# Designing an antibody Fv against DIB1

The target is the spliceosomal protein DIB1.

Target sequence: MSYFLPHLTNGWQVDQAILSEEDRVVVIRFGHDWDPTCMKMDETLYGIAEKVKNFAVDITEVPDFNKMYELYDPCTVMFFFRNKHIMIDLGTGNNNKINWALEDKQELIDIIETVYRGARKGRGLVVSPKDYSTKYKY

Starting Fv, numbered sequentially along each chain: VH: QVQLKQSGPGLVAPSQSLSITCTVSGFSHGLISVSWVRQPPGKGLEWLGVILLFGSTGYNSALKSRLTISKDNSKSQVFLKMNSLQSEDTARYYCASIRIGIGAMEYWGQGTSVTVSA VL: DVLMTQSPLSLPVSLGDQASISCRSSQSLLNFLGIENLEWYLQKPGQSPKLLIYKVSNRASGVPNRFSGSGSGTDFTLKISRVEAEDLGVYYCFQSSHEVFTFGGGTKLEIK

A model of the two together, with the target as the first chain:
């Protein structure tokens, strides 16, 4: 299951993966391949791989980001464009990441398209086309 | 246009520390990844270290114990600190930034000439 | 660390000649993405280094097509089809495929 996404195994590989894309959103799933939430999210990310560059990072193997981005959830998805981490207002109160499994491919596509359009205009924060405040707020 | 401007002292006493600031301008705000390179007089280029987009660092193996690279992304500044300087550390010190899309050091500072003498 | 060995160390040429510079790495430069991060830089006297070639064979912006890079694995070559006076200086290969990035020792291109 977890073998669907290419793995980044150190902080330097994460840098190269992000910097190798000039005009495409880079989506990174942080967590563990064996975690059930990560497995669900990876399946969705794999289903859209032709539209974006998707990568998996094991947060024990690559701890470089854990303190900075508070990667304490079982599954965390973040978006990058060029040299920027792109935030998205999902209504959950956490604009930095998605820390649940999005199982609907079209919902994830819509989010990524919104990130892309905003990031190309120089935005560091975009607003999700769908409000997740009532379903996933903790 | 992207420019890297370096500041720091040119003359350093033996056993003292070197501090150089590299300021990146003409680039949209965001995370920066910068390498440091030095060149002793009449010699080749020597890679010193890198600070990555997210703050992780890598260093030249021979110099690791004496080097610290840090940054302030909000000011687009990267800092090189080198301790316990000796005459062999006399060199021109450069910062260089990676161009997005190509992943190579396209943008170079003007260099800082550092002389270690009493 | 990956050792980068350049040859020759000095390359005297006449203007208009073809020049060829070799760079050999102590291990393969193929990274996890299947890309070889092998770069060539030119440093003219009194100037900062200038990027010429990235990822083995791609010319950086503004670099004339008389410069070409080739090679794979551990063996890489920079060629200049017709040397001009502005091409004189020291050429360095550089790898950023493996942590602890390393330069070659340099090759001085100079007039005979």
């Amino acid at each position: 299951m977890s073998y669907f996404l290419p793995h980044l195994t150190n902080g330097w590989q994460v840098d190269q993966a992000i910097l190798s894309e000039e005009d495409r959103v880079v989506v990174i799933r942080f967590g563990h391949d064996w975690d059930p939430t990560c497995m669900k999210m990876d399946e969705t990310l794999y289903g859209i791989a032709e539209k974006v560059k998707n990568f998996a990072v094991d947060i024990t193997e690559v701890p470089d980001f854990n303190k900075m981005y508070e990667l304490y959830d079982p599954c965390t998805v973040m978006f990058f464009f060029r040299n920027k981490h792109i935030m998205i207002d999902l209504g959950t109160g956490n604009n930095n990441k998605i820390n649940w499994a999005l199982e609907d491919k079209q919902e994830l596509i819509d989010i990524i398209e919104t990130v892309y359009r905003g990031a190309r205009k120089g935005r560091g924060l975009v607003v999700s086309p769908k409000d997740y405040s009532t379903k996933y707020k903790y | 246009q992207v420019q890297l401007k370096q500041s720091g002292p040119g003359l350093v006493a033996p056993s003292q520390s070197l501090s150089i600031t590299c300021t990146v301008s003409g680039f949209s705000h965001g995370l920066i990844s910068v390498s440091w390179v030095r060149q002793p007089p009449g010699k080749g280029l020597e890679w010193l270290g890198v600070i990555l987009l997210f703050g992780s660092t890598g260093y030249n193996s021979a110099l690791k114990s004496r080097l610290t690279i840090s940054k302030d992304n909000s000011k687009s500044q990267v800092f090189l600190k080198m301790n316990s300087l000796q005459s062999e550390d006399t060199a021109r010190y450069y910062c260089a930034s990676i161009r997005i899309g190509i992943g190579a050091m396209e943008y170079w500072g003007q260099g800082t000439s550092v002389t270690v003498s009493a | 660390d990956v050792l980068m060995t350049q040859s020759p160390l000095s390359l005297p040429v006449s203007l208009g000649d073809q020049a060829s510079i070799s760079c050999r790495s102590s291990q393969s430069l193929l990274n996890f993405l299947g890309i070889e991060n092998l770069e060539w830089y030119l440093q003219k006297p009194g100037q900062s280094p200038k990027l010429l070639i990235y990822k083995v064979s791609n010319r950086a912006s503004g670099v004339p097509n008389r410069f070409s890079g080739s090679g794979s694995g551990t063996d890489f070559t920079l060629k200049i089809s017709r040397v001009e006076a502005e091409d004189l200086g020291v050429y360095y290969c550089f790898q950023s495929s493996h942590e602890v990035f390393t330069f070659g020792g340099g090759t001085k291109l100079e007039i005979k």

Nothing here has been tested in an assay, and all structures and effects on binding are a model's predictions.

## The heavy-chain loops around target L19

Problem: Heavy-chain S33 in CDR-H1 grazes target L19, and heavy-chain G101 in CDR-H3 forms a backbone-to-backbone hydrogen bond with the same residue. What happens with S33->I and G101->K together?

Solution: The mutant ranks far worse, and the starting design remains the current lead. No reliable binding arrangement emerges, so there are no new contacts to read. Larger side chains may crowd the approach to target L19, or the loop may need glycine's flexibility, but neither change can be blamed individually.

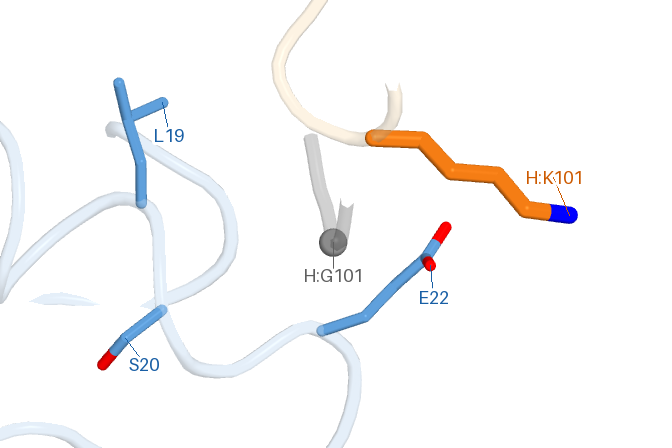
Heavy-chain G101->K, with the old residue in gray, the new side chain in orange and target L19, S20 and E22 in blue. The close-ups each come from a single predicted structure, whose polar contacts are dashed; the text follows the consensus of the predictions, so the two can differ.

Problem: Heavy-chain L52 in CDR-H2 rests against target W12 and D15. How does L52->F fare?

Solution: It is predicted to bind more weakly and is dropped. Phenylalanine keeps both contacts and adds target L19, so the contacts alone do not explain the loss. A rigid ring may fit this space less comfortably than leucine.

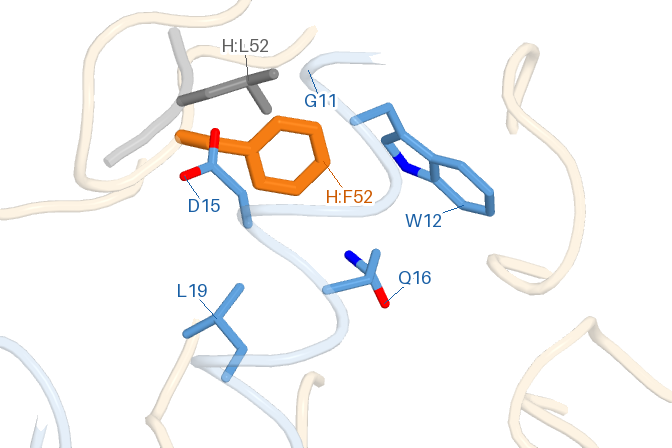
Heavy-chain L52->F beside target W12, D15 and L19.

Problem: Heavy-chain G103 in CDR-H3 has no lasting contact with the target. What does G103->L do?

Solution: The calculation favors this mutant, which becomes the current lead. Leucine reaches target L19 and S20, while heavy-chain L53 gains contact with target N83. The new side chain probably fills space that glycine leaves empty, burying more of the hydrophobic target L19.

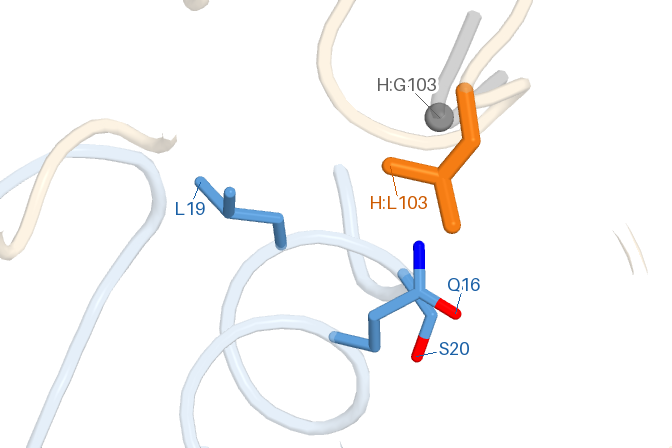
Heavy-chain G103->L with target Q16, L19 and S20.

## The light chain along target W12 and Q13

Problem: Light-chain F32 in CDR-L1 lies against target L8, Q13 and Q16. What is the effect of F32->V?

Solution: Predicted binding is about the same, and the current lead keeps phenylalanine. Valine touches only target Q13. Elsewhere, light-chain L33 gains contact with target Q16, the light-chain S96 backbone hydrogen-bonds to that residue, and heavy-chain F54 meets target Y69. These adjustments may make up for the missing ring.

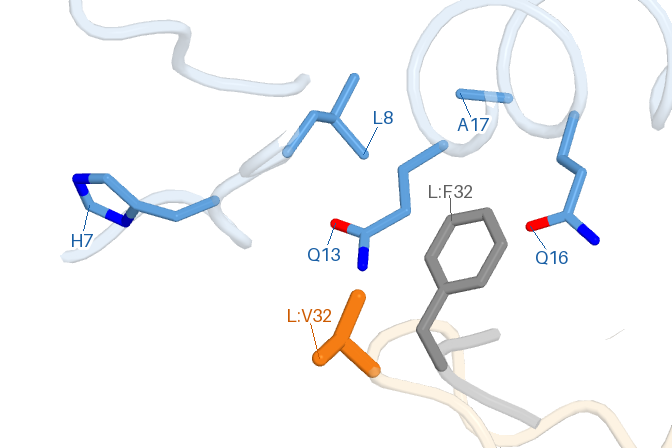
Light-chain F32->V near target L8, Q13 and Q16.

Problem: Light-chain E99 in CDR-L3 brushes target W12. How does E99->S compare with the current lead?

Solution: The two rank about level, and the change is not kept. Serine makes the same glancing contact, which suggests that the negative charge contributes little here.

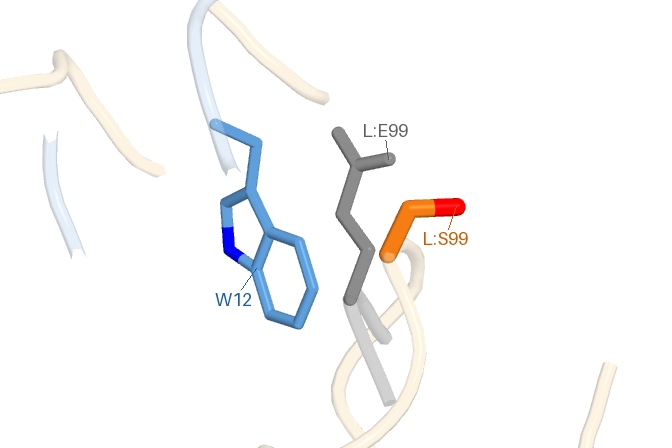
Light-chain E99->S next to target W12.

Problem: Light-chain F101, also in CDR-L3, sits against target W12. What follows from F101->Y?

Solution: The change is predicted to stabilize the complex and joins the current lead. Tyrosine preserves the packing and adds a hydrogen bond to target W12, which light-chain F32 now contacts as well. Tryptophan offers both a broad ring and a polar NH group, so an aromatic partner with a hydroxyl plausibly suits it better.

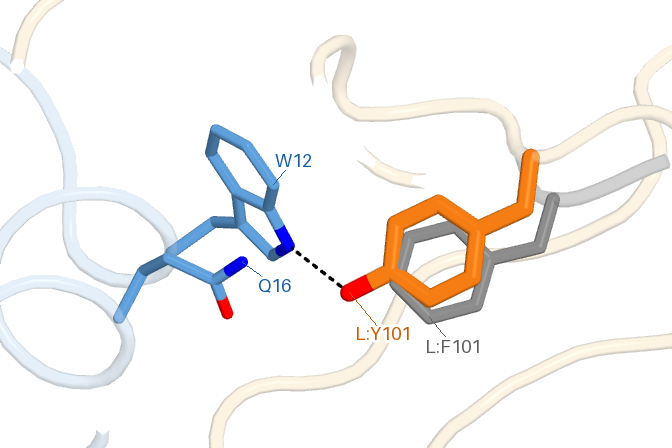
Light-chain F101->Y with target W12 and Q16.

## CDR-H2 and the CDR3 loops, from target W12 to E22

Problem: Heavy-chain L52 contacts target W12 and D15, while light-chain S96 in CDR-L3 skims target W12 and Q16. What happens when L52->N is paired with S96->Y?

Solution: The pair is strongly disfavored by the calculation, so the current lead stands. Asparagine retains target D15 but loses W12, and tyrosine makes no closer contact than serine. Removing a hydrophobic neighbor from the tryptophan may be costly, as may accommodating the extra ring, but this mutant cannot separate the two effects.

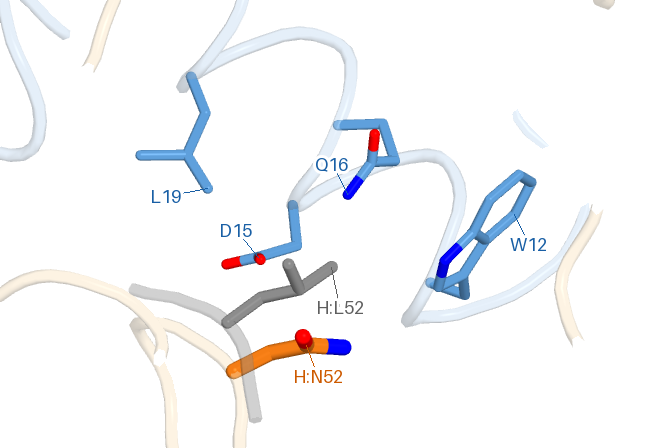
Heavy-chain L52->N among target W12, D15, Q16 and L19.

Problem: Heavy-chain F54 in CDR-H2 nestles against target D15, I18, F65 and F80, with a backbone hydrogen bond to D15. Heavy-chain R99 in CDR-H3 forms a salt bridge with target E22. How do F54->V and R99->T fare together?

Solution: This mutant ranks worse and is set aside. Valine touches only target F65 and M68 and loses the hydrogen bond, while threonine makes no stable contact. Heavy-chain L53 also lets go of target L19, although heavy-chain H29 gains packing and a hydrogen bond with target R82. The cost likely comes from a less filled hydrophobic patch, the lost salt bridge, or both.

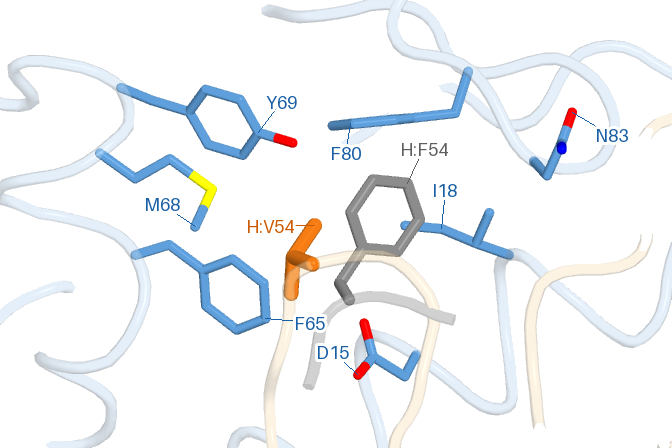
Heavy-chain F54->V with target D15, I18, F65, M68 and F80.

## The target loop from R82 to K84

Problem: Heavy-chain H29 in CDR-H1 makes light contact with target N83. What does H29->Y do?

Solution: The calculation has no clear preference, and histidine stays. Tyrosine settles against target K84, but that contact brings no evident benefit, perhaps because a flexible lysine offers little firm surface.

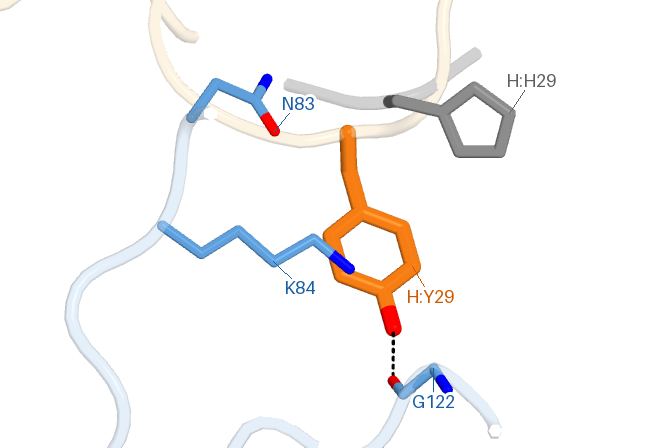
Heavy-chain H29->Y near target N83, K84 and G122.

Problem: Heavy-chain I100 in CDR-H3 touches target L19, R82 and N83. How does I100->V compare?

Solution: The ranking is essentially unchanged, and the current lead retains isoleucine. Valine, one carbon smaller, holds target L19 and R82 but gives up N83. A branched hydrophobic side chain of either size seems sufficient.

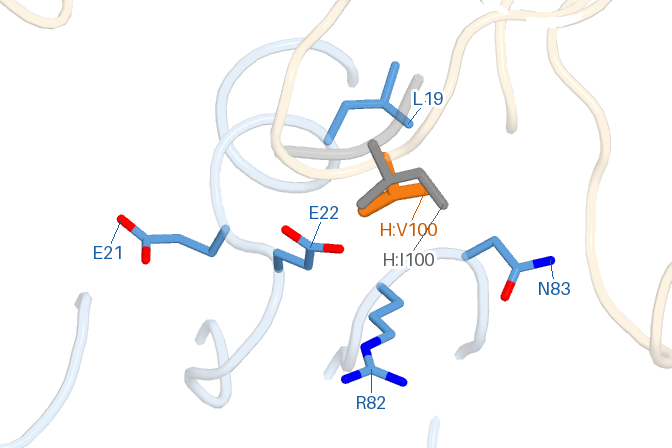
Heavy-chain I100->V beside target L19, R82 and N83.

## The CDR3 loops on the target helix

Problem: In the current lead, light-chain E99 rests against target W12. What is the effect of E99->D?

Solution: Predicted binding hardly moves, and glutamate is retained. The shorter aspartate still contacts target W12. Together with the serine mutant, this suggests that neither length nor charge matters much among the residues tried here.

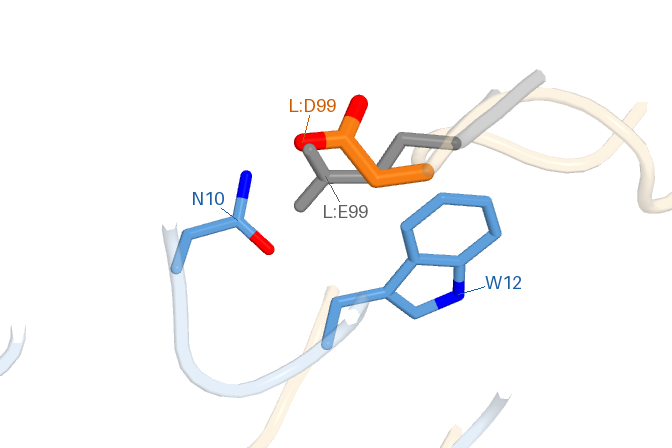
Light-chain E99->D with target N10 and W12.

Problem: Heavy-chain L103 lies against target L19 and S20. What happens with L103->F?

Solution: The mutant is predicted to bind far more weakly, so leucine stays. Phenylalanine keeps target L19 but trades S20 for Q16, and the light-chain S96 backbone gains a hydrogen bond to target Q16. These shifts do not account for so large a penalty. Since leucine outranks both glycine and phenylalanine, the space probably suits a medium aliphatic side chain and is awkward for a broad ring.

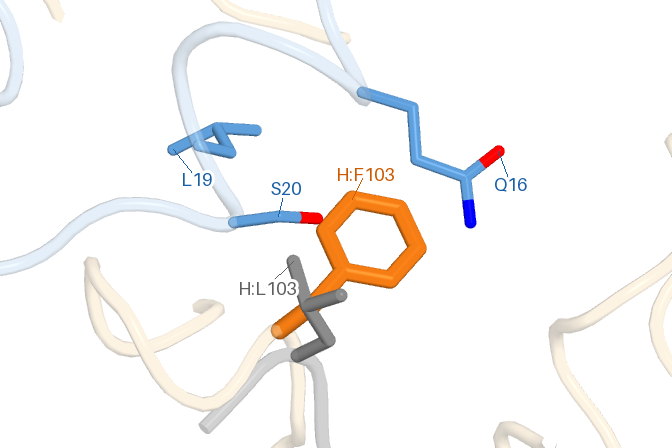
Heavy-chain L103->F beside target Q16, L19 and S20.

## Both chains around the target helix and N83

Problem: The backbone of heavy-chain L31 in CDR-H1 hydrogen-bonds to target N83, and light-chain F32 touches target L8, W12, Q13 and Q16. How does a mutant with L31->Y and F32->W fare?

Solution: The pair is predicted to destabilize the complex greatly and is discarded. Tyrosine preserves the backbone bond, while tryptophan keeps target L8 and Q13 but loses W12 and Q16. Light-chain L33 also parts from target A17. Because valine at light-chain position 32 sheds contacts without a clear penalty, excess bulk at either site may be a better explanation than lost packing alone.

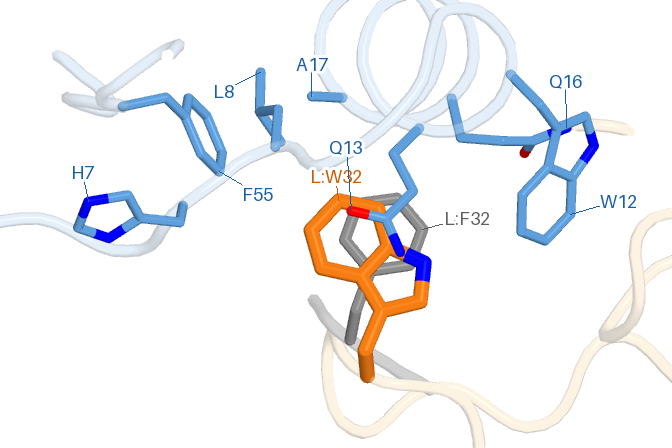
Light-chain F32->W among target L8, W12, Q13, Q16 and A17.

Problem: Heavy-chain L53 in CDR-H2 contacts target L19 and N83 and makes a backbone hydrogen bond to target D15. Light-chain H98 in CDR-L3 grazes target W12. What follows from L53->G with H98->N?

Solution: This mutant is predicted to bind more tightly and becomes the current lead. Glycine keeps the backbone bond without the side-chain packing, and asparagine remains at the fringe of target W12. New contacts join heavy-chain H29 to target R82, heavy-chain S33 to target L19, and heavy-chain L52 to target Q16. Glycine may let neighboring loops settle closer, though neither change is tested alone.

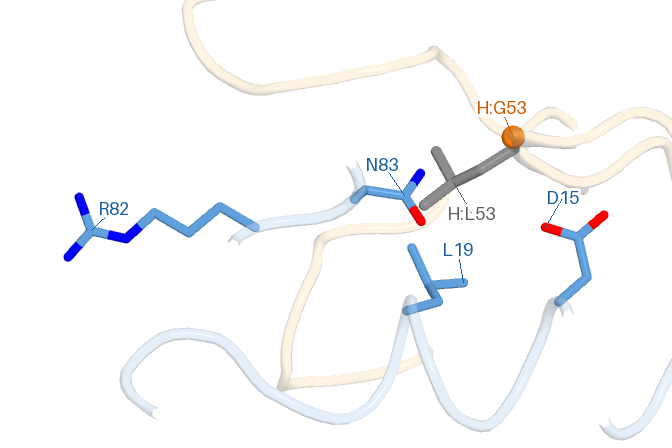
Heavy-chain L53->G with target D15, L19, R82 and N83.

## The whole interface

The best design overall carries heavy-chain L53->G and G103->L with light-chain H98->N and F101->Y. It ranks far better than the start, and its interface is predicted with confidence.

Final Fv: VH: QVQLKQSGPGLVAPSQSLSITCTVSGFSHGLISVSWVRQPPGKGLEWLGVILGFGSTGYNSALKSRLTISKDNSKSQVFLKMNSLQSEDTARYYCASIRIGILAMEYWGQGTSVTVSA VL: DVLMTQSPLSLPVSLGDQASISCRSSQSLLNFLGIENLEWYLQKPGQSPKLLIYKVSNRASGVPNRFSGSGSGTDFTLKISRVEAEDLGVYYCFQSSNEVYTFGGGTKLEIK

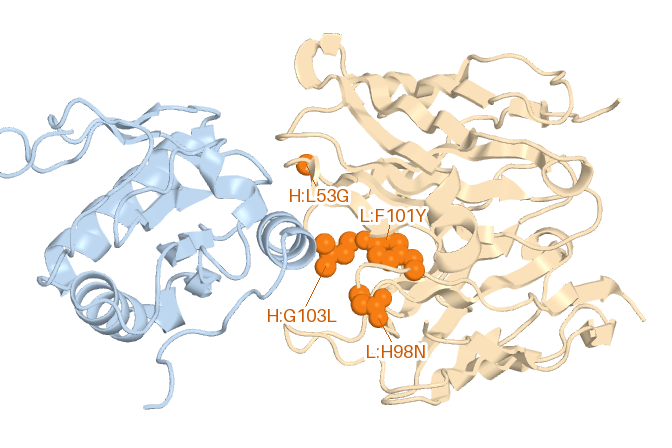
The final complex, with the target in pale blue, the binder in pale orange and side chains that differ from the start as orange spheres.

The predictions favor a binder that covers the target helix from W12 to S20 and reaches the loop at target R82 and N83. Target W12 is best served by a hydrogen-bonding tyrosine at light-chain 101, with leucine at heavy-chain 52 alongside. Around target L19, the calculation prefers moderate aliphatic side chains: leucine at heavy-chain 103, and isoleucine or valine at heavy-chain 100.

The favored design also places heavy-chain F54 against target I18 and F80 and pairs heavy-chain R99 with target E22, although these two are only tested together. Backbone hydrogen bonds tie CDR-H2 to target D15, heavy-chain L31 to target N83, and heavy-chain G101 to target L19. Glycine at heavy-chain 53 is favored in combination with asparagine at light-chain 98. Heavy-chain 29 and light-chain 99 tolerate the changes tried, and light-chain 32 accepts valine.

The predictions argue against phenylalanine at heavy-chain 52 or 103. With less certainty about the cause, they also disfavor the paired changes that enlarge heavy-chain 33 and 101, enlarge heavy-chain 31 and light-chain 32, or combine a polar heavy-chain 52 with a bulky light-chain 96.